# Interface swaps in a minibinder against a YbaK-domain protein

The target was the YbaK/aminoacyl-tRNA synthetase-associated domain-containing protein from Chloroflexota.

Target sequence: MHPHDPSLDLPPAALALERFGISYRLFRHPGPVNSLEQAARERGQRPEQVVRSILFRFGGGRFAMVLVAGSAQVDWKKLRHHLGQSRCTMATPEEVLAVTSYPIGAVSPLGVPASLPIYIDEAVLAEQEVSIGSGVRGVAVILQSADLLRALPGAEVGVFRQFASLM

Starting binder sequence: SEEEALKALKEEIIYQIEVKGATAEEATEMFKFIRDLNENGNFDEKSQEIIEQMLNYLDDFLEYNS

Backbone model:
């Protein structure tokens, strides 16, 4: 019987972490996950520990990925101004797949092309432990936020989340 | 007005998903329609916020229902 090589079964994000020598664990949801709150609960986390990876499209067919914690929304105006762009929009599912090789529902900042700019909202790093997409639906990668930053050496940390409006 | 039309469209999207039980495929088509509208149009700030709300809503739905 030939030994099974478990690295051939690893999600793409985990393979990327193996190359950095970074400790992580995989969490496999037992069934469909229907909300951020359910995902966090099943992982034993608070919603703020669940990182969402959102791909944006700018002029000239350029893309960038933004990481936000929990239910936070990206501040679109700040993002486009930061990039010197007059317009931005969310990437379509086809664009997400083409740019990242990941389907919607499984997007990860790990294992994406090095040319894809990555912006990390500082609240992601305020949590000691976080979870991210793995590239496989229903599977999350759980790791230390400082290690996530080490695995994304070209990423820019800043304030990219929208704050609640004041009256 | 443009703002009123976009609010009505947002309400219709929510109705299709939450009441009529739209599939992930149908939600994807709604997402692509709104994304194309956003890319091809010039909207004032209030209208732009409504477009962003629709895309955020659909993205969240697709994240967990695809």
């Amino acid at each position: 019987m030939h030994p099974h090589d478990p690295s051939l079964d690893l999600p793409p994000a985990a393979l990327a972490l193996e190359r950095f020598g970074i400790s992580y664990r995989l969490f496999r949801h037992p069934g469909p996950v229907n909300s951020l709150e359910q995902a966090a609960r099943e992982r034993g986390q608070r919603p703020e520990q669940v990182v969402r990876s959102i791909l944006f499209r700018f002029g000239g067919g350029r893309f960038a990925m933004v990481l936000v914690a929990g239910s936070a929304q990206v501040d679109w105006k700040k993002l486009r101004h930061h990039l010197g762009q007059s317009r931005c929009t969310m990437a379509t599912p086809e664009e997400v797949l083409a740019v990242t090789s990941y389907p919607i529902g499984a997007v990860s900042p790990l294992g994406v092309p090095a040319s894809l700019p990555i912006y990390i909202d500082e609240a992601v790093l305020a949590e000691q432990e976080v979870s991210i997409g793995s590239g496989v639906r229903g599977v999350a990668v759980i790791l230390q936020s400082a290690d996530l930053l080490r695995a994304l050496p070209g990423a820019e940390v800043g304030v990219f989340r929208q704050f609640a409006s004041l009256m | 007005s443009e703002e009123e039309a976009l609010k009505a469209l947002k309400e219709e999207i929510i109705y299709q998903i939450e009441v009529k039980g739209a599939t992930a495929e149908e939600a994807t088509e709604m997402f692509k329609f709104i994304r194309d509208l956003n890319e091809n149009g010039n909207f004032d700030e209030k209208s732009q916020e409504i477009i962003e709300q629709m895309l955020n809503y659909l993205d969240d739905f697709l994240e967990y229902n695809s």

All structures and effects on binding described here were predicted by computation rather than measured.

## Binder helix 2 and its neighbors

Round 1 combined K32F and R35L in binder helix 2 with E52R in helix 3. K32 had formed a salt bridge with target E94, and E52 had rested against target W76. R35 had paired with target E95, hydrogen-bonded to the M90 backbone and lain across T89 and T92, close to the like charge of R57.

Computed binding fell sharply, and the starting sequence remained the working design. The variant could not be placed reliably on the target. Losing the salt bridges was a plausible cause, but the three swaps could not be judged separately.

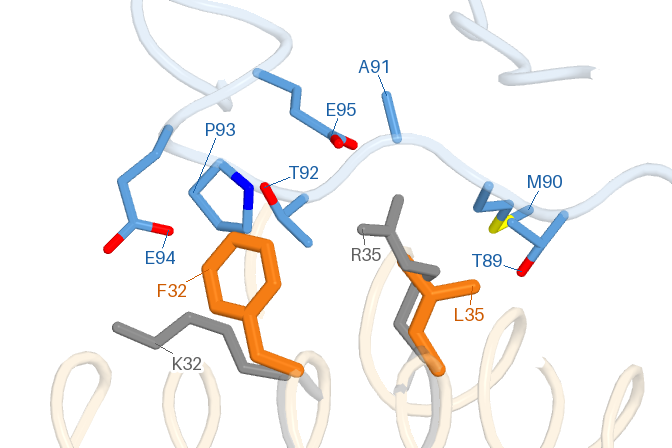
R35L and K32F laid onto the earlier design's pose near target T92, E94 and E95, with old side chains gray, new ones orange and target residues blue. Throughout, dashed lines are the polar contacts of just the one model drawn; the text counts only contacts that most of the models share.

Round 2 tested R35K, E39D and L62K. Alongside the R35 contacts, binder E39 had made a salt bridge with target R57 and a hydrogen bond from its own backbone to target R87. L62, in helix 3, had only grazed target I104.

This variant was a far poorer predicted binder, with no dependable bound arrangement. The helix 2 swaps preserved charge but altered reach and hydrogen-bonding geometry, which may have mattered, as may the new charge at position 62.

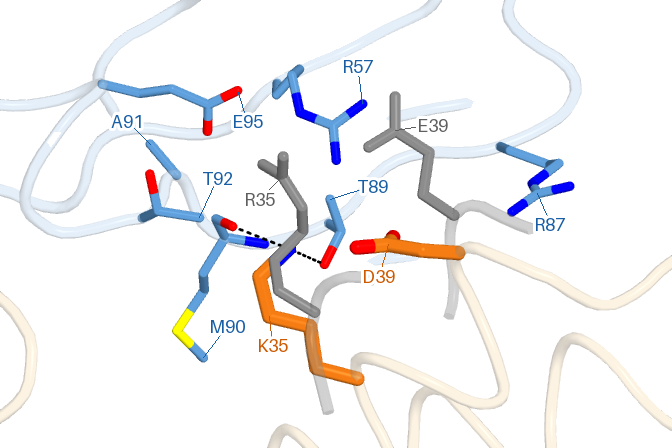
R35K and E39D beside target R57, R87, M90 and E95.

Round 3 made the single swap K32Y, replacing the lysine paired with target E94. The change was expected to reduce affinity. Tyrosine settled against target T92 and P93, but that packing apparently did not make up for the lost salt bridge.

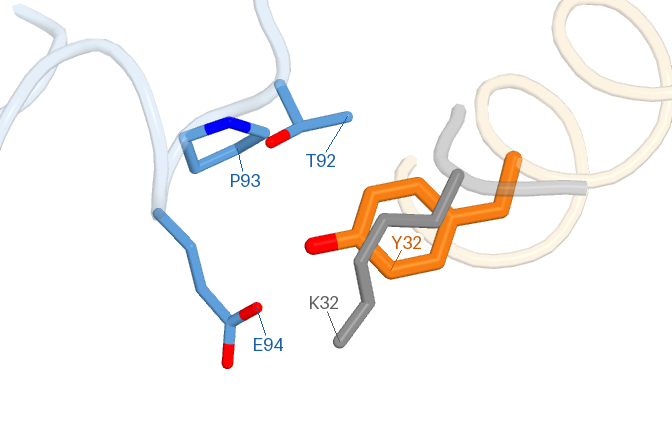
K32Y with target T92, P93 and E94.

In round 4, R35F put an aromatic ring in place of the arginine that spanned target T89, M90, T92 and E95. The variant was predicted to bind more weakly, and its position on the target was uncertain. A phenylalanine side chain can neither donate a hydrogen bond nor form a salt bridge, which probably contributed.

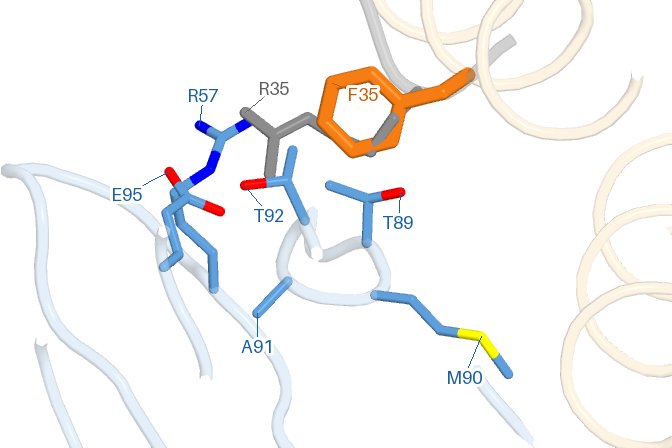
R35F near target R57, T89, M90, T92 and E95.

Round 5 joined R35F to K32Q and N38S. Binder K32 and R35 had engaged the target's adjacent glutamates, while N38, near the end of helix 2, had hydrogen-bonded to target T89 and, through its backbone, to R87.

By the model, the combination was much less likely to bind, and no clear complex emerged. The loss exceeded that of R35F alone, suggesting an added cost from one or both of the other swaps.

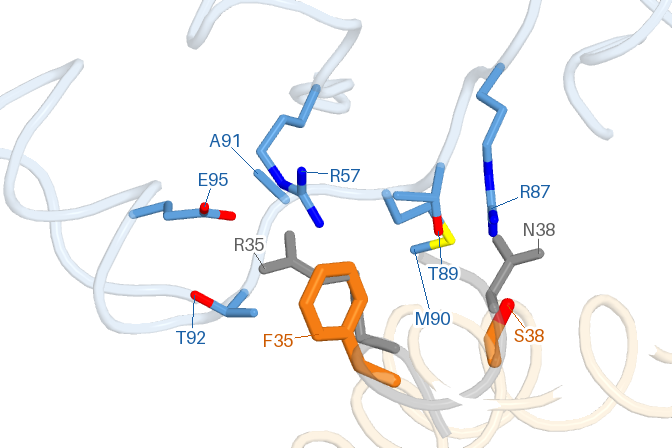
R35F and N38S with target R87, T89, M90 and E95.

Round 6 introduced K32S, a small polar residue where lysine had reached target E94. Computed binding went down. Serine made no lasting contact with the target. Since both a small and a bulky uncharged replacement had fallen short, the pairing with E94 seemed to be the useful feature of this position.

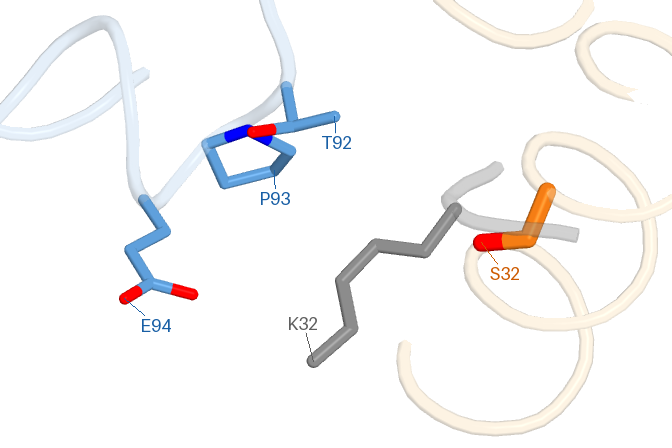
K32S opposite target T92, P93 and E94.

In round 7, F31V shortened the helix 2 side chain that had lain along target M90, A91, T92 and P93. The result was a poorer predicted binder whose contacts could not be assigned with confidence. Valine is hydrophobic too, but was probably too small to cover the same stretch.

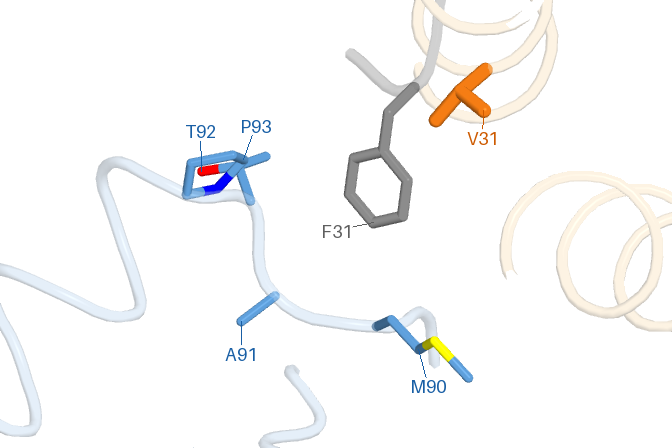
F31V along target M90, A91, T92 and P93.

Round 8 tested E39A, at the glutamate that paired with target R57 and whose backbone bonded to R87. The swap was expected to reduce affinity, and the binding mode became unclear. Alanine could in principle keep a backbone hydrogen bond, so the missing carboxylate was the likelier cause. That negative charge may also have eased the repulsion between target R57 and binder R35.

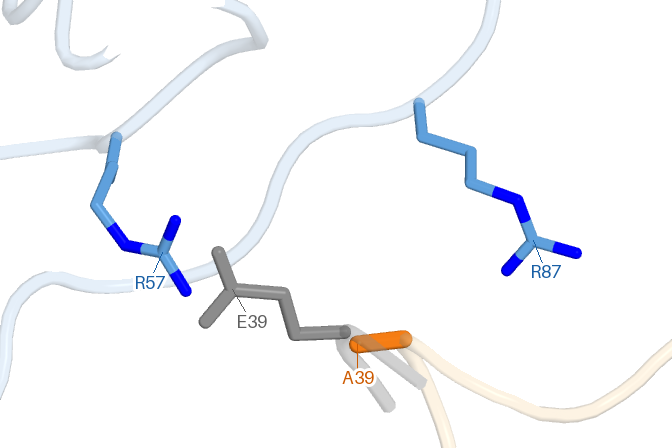
E39A with target R57 and R87.

Round 9 reversed a charge with R35E. The arginine had bridged to target E95 and bonded to the M90 backbone while sitting near the positive R57. Computed binding decreased.

Glutamate formed a salt bridge with target R57 and still touched T89, but it lost the M90 bond and now faced a like charge in E95. Elsewhere, binder D60 engaged target R52 and Q73, binder N56 reached target M90, and binder F31 left target P93. The new interactions evidently did not compensate for those that arginine had supplied.

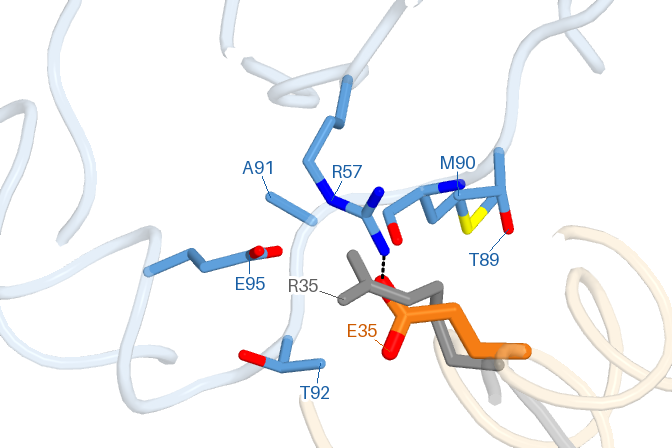
R35E among target R57, T89, M90 and E95.

## The target surface around Q73, W76 and M90

Round 10, still built on the starting sequence, tested N56S in helix 3, where asparagine had leaned on target Q73. Computed binding was essentially unchanged, and the swap was not kept. Serine only brushed target Q73, W76 and M90, while binder D60 gained a salt bridge with target R52. Either the original contact mattered little or the new pairing offset its weakening.

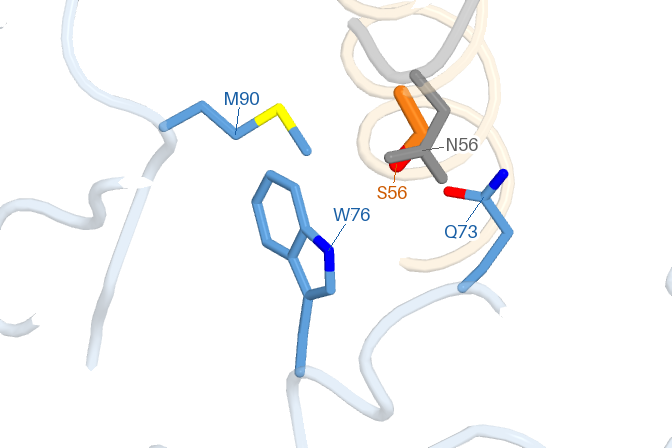
N56S near target Q73, W76 and M90.

In round 11, F31W enlarged the ring that had covered target M90 through P93. The variant was less likely to bind, by the model, and had no well-defined placement. Together with the valine result, this suggested that the site suited the size and shape of phenylalanine, and that hydrophobicity alone was insufficient.

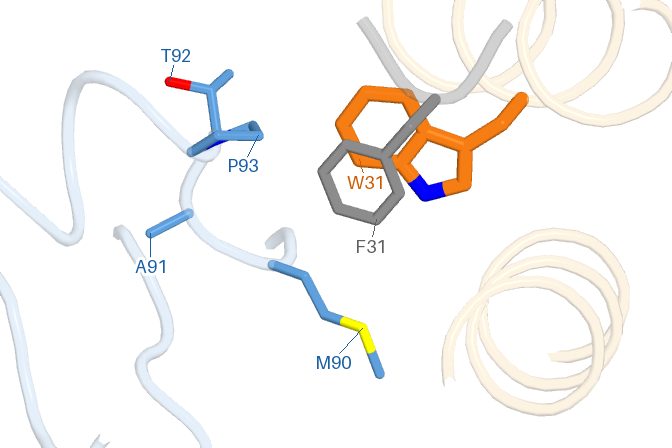
F31W beside target M90, A91, T92 and P93.

Round 12 used N56R to put a long, charged side chain where asparagine had touched target Q73. This variant was predicted to bind more weakly.

Arginine lay against target W76 and hydrogen-bonded to Q162 and the V74 backbone. The binder shifted, bringing its E45 and E52 to target R80 and its Y64 to target P93. Meanwhile, binder F31 lost contact with target M90, A91 and T92. The added contacts thus appeared to come at the expense of more valuable packing on helix 2.

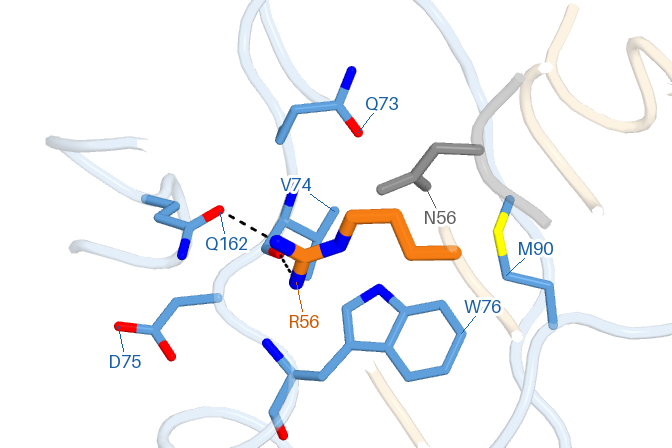
N56R with target Q73, V74, W76 and Q162.

## The target's R87–T92 loop and nearby W76

Round 13 made the swap N38L. The asparagine had hydrogen-bonded to target T89, and its backbone to target R87. Computed binding went up substantially, and the variant became the working design.

Leucine kept the backbone bond and packed against T89 in place of the hydrogen bond. A polar side chain must give up bonds to water when it enters an interface, so its hydrogen bonds there can bring little net gain. Burying leucine against the nonpolar part of threonine may have been the better exchange.

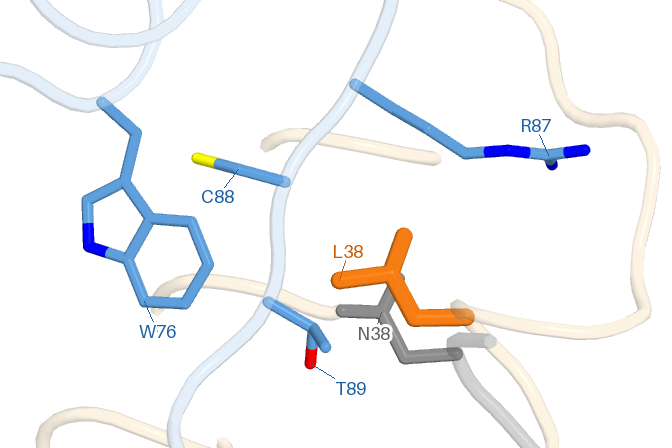
N38L among target W76, R87, C88 and T89.

Round 14 added L55K to the design carrying L38. This helix 3 leucine had rested on target W76. The swap was expected to reduce affinity greatly and was dropped. No trustworthy bound structure was obtained, but the likely penalty was the placement of a charge where nonpolar surfaces had met.

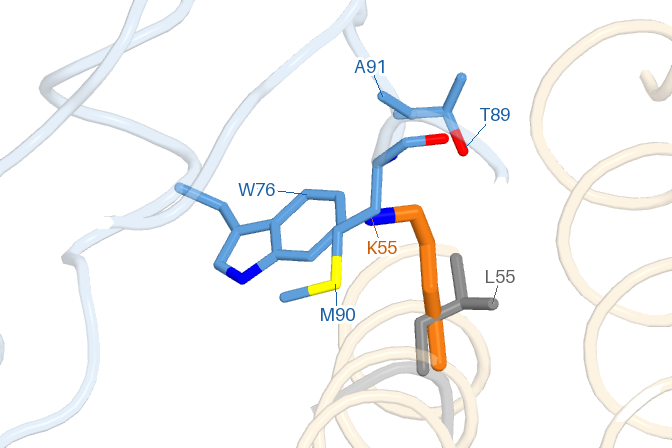
L55K laid onto the earlier design's pose, with target W76, T89, M90 and A91.

Round 15 combined R35A, L38R and N42S. In the working design, R35 contacted target T89, M90 and E95, and L38 contacted target R87 and T89. N42, in the loop after helix 2, had no persistent partner on the target.

The variant was a much poorer predicted binder, and its docking was unresolved. Alanine could not supply the polar contacts of R35, and arginine at position 38 would bring positive charge toward target R87. Either could have contributed, although no swap was isolated.

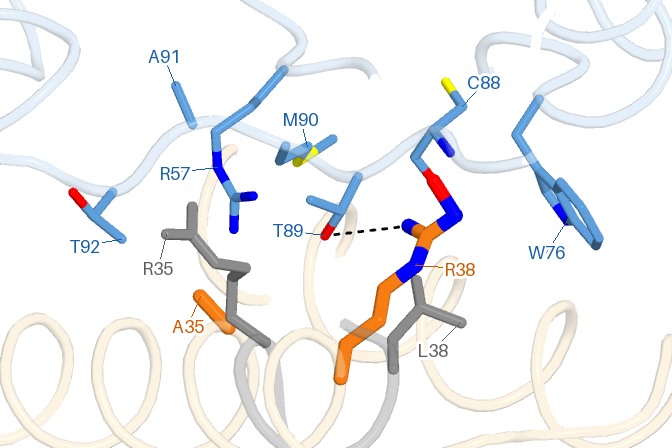
R35A and L38R near target R57, W76, T89 and M90.

## The binder's C-terminal region and the contacts at target M90

Round 16 changed the binder's terminal residue with S66A. In the working design, serine made only glancing contact with target I104 and R137. Computed binding stayed about level, and serine was retained. Alanine skimmed the same residues, suggesting that the hydroxyl contributed little in this setting.

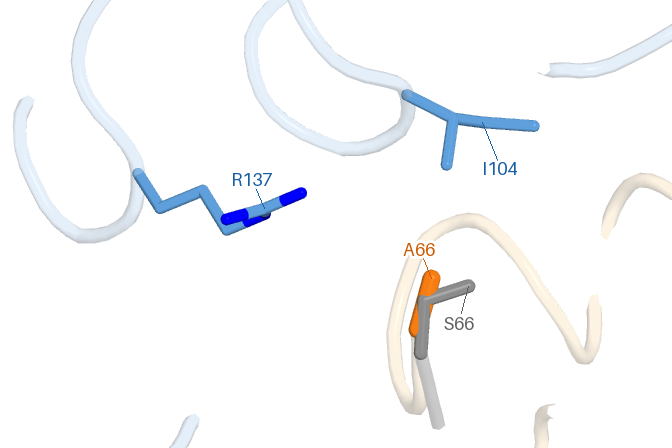
S66A with target I104 and R137.

In round 17, R35Q placed a neutral polar residue where arginine had contacted target T89, the M90 backbone and E95. The variant was predicted to bind far more weakly and was set aside.

Glutamine preserved the M90 hydrogen bond and the T89 packing, and it added a hydrogen bond to T89. However, the E95 salt bridge was gone, and binder L38 no longer lay against target T89. Hydrogen bonding alone therefore seemed unable to replace the charge and reach of arginine.

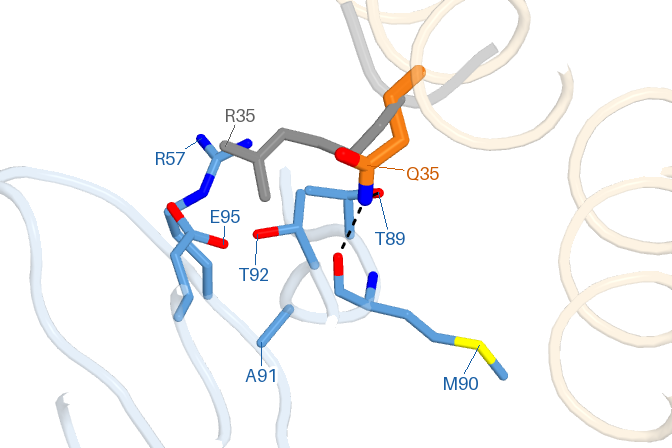
R35Q beside target R57, T89, M90 and E95.

Round 18 brought together D59H, E63D and Y64N in helix 3. D59 had touched target M90. E63 had rested on target G105, with its backbone bonded to R137, and Y64 had stretched across target V33, N34, S35 and L36. The variant was predicted to bind more tightly, and all three swaps entered the working design.

H59 packed against target I54 as well as M90, D63 hydrogen-bonded to the target's G105 backbone, and N64 kept a smaller footprint on target N34 and S35. Histidine may have suited its nonpolar neighbors better than aspartate did, and the shorter acid at position 63 may have been better placed for a backbone bond. The gain could be credited only to the group.

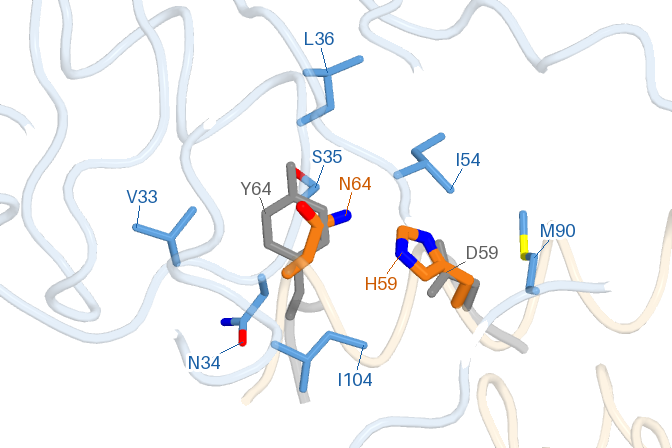
Y64N and D59H with target V33, N34, S35, L36, I54 and M90.

## The interface as a whole

The best design carried N38L, D59H, E63D and Y64N, and was a far better predicted binder than the starting sequence. Its interface was modelled with confidence.

Final binder sequence: SEEEALKALKEEIIYQIEVKGATAEEATEMFKFIRDLLENGNFDEKSQEIIEQMLNYLHDFLDNNS

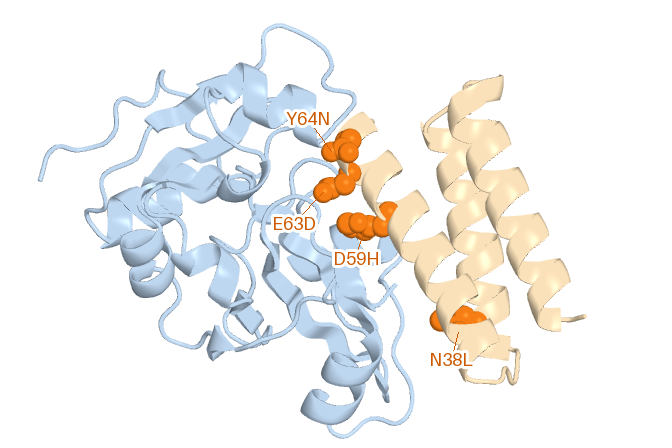
The whole final complex, with the target pale blue, the binder pale orange and side chains that differ from the start shown as orange spheres.

On binder helix 2, the predictions favored closely fitted packing alongside matched charges. Position 31 did best with phenylalanine over target M90 through P93. Binder K32, R35 and E39 supplied opposite charges for target E94, E95 and R57, respectively, and R35 also bonded to the target's M90 backbone. Leucine at position 38 gave the only large predicted gain from a single swap, although its packing on target T89 was no longer evident in the final complex.

On helix 3, the predictions favored nonpolar L55 against target W76, together with the H59, D63 and N64 combination facing target I54, M90, G105, N34 and S35. Binder E45, E52 and D60 formed salt bridges with target K77, R80 and R52 in the final model, but none was tested alone. Serine at position 56 and alanine at position 66 were tolerated without benefit.

The predictions disfavored removing the charges at binder positions 32, 35 and 39, shrinking or enlarging F31, placing lysine at position 55, and introducing an arginine at position 56 that shifted the binder. By the model, this target was best served by keeping the helix 2 salt bridges and phenylalanine packing intact while refining the contacts around them.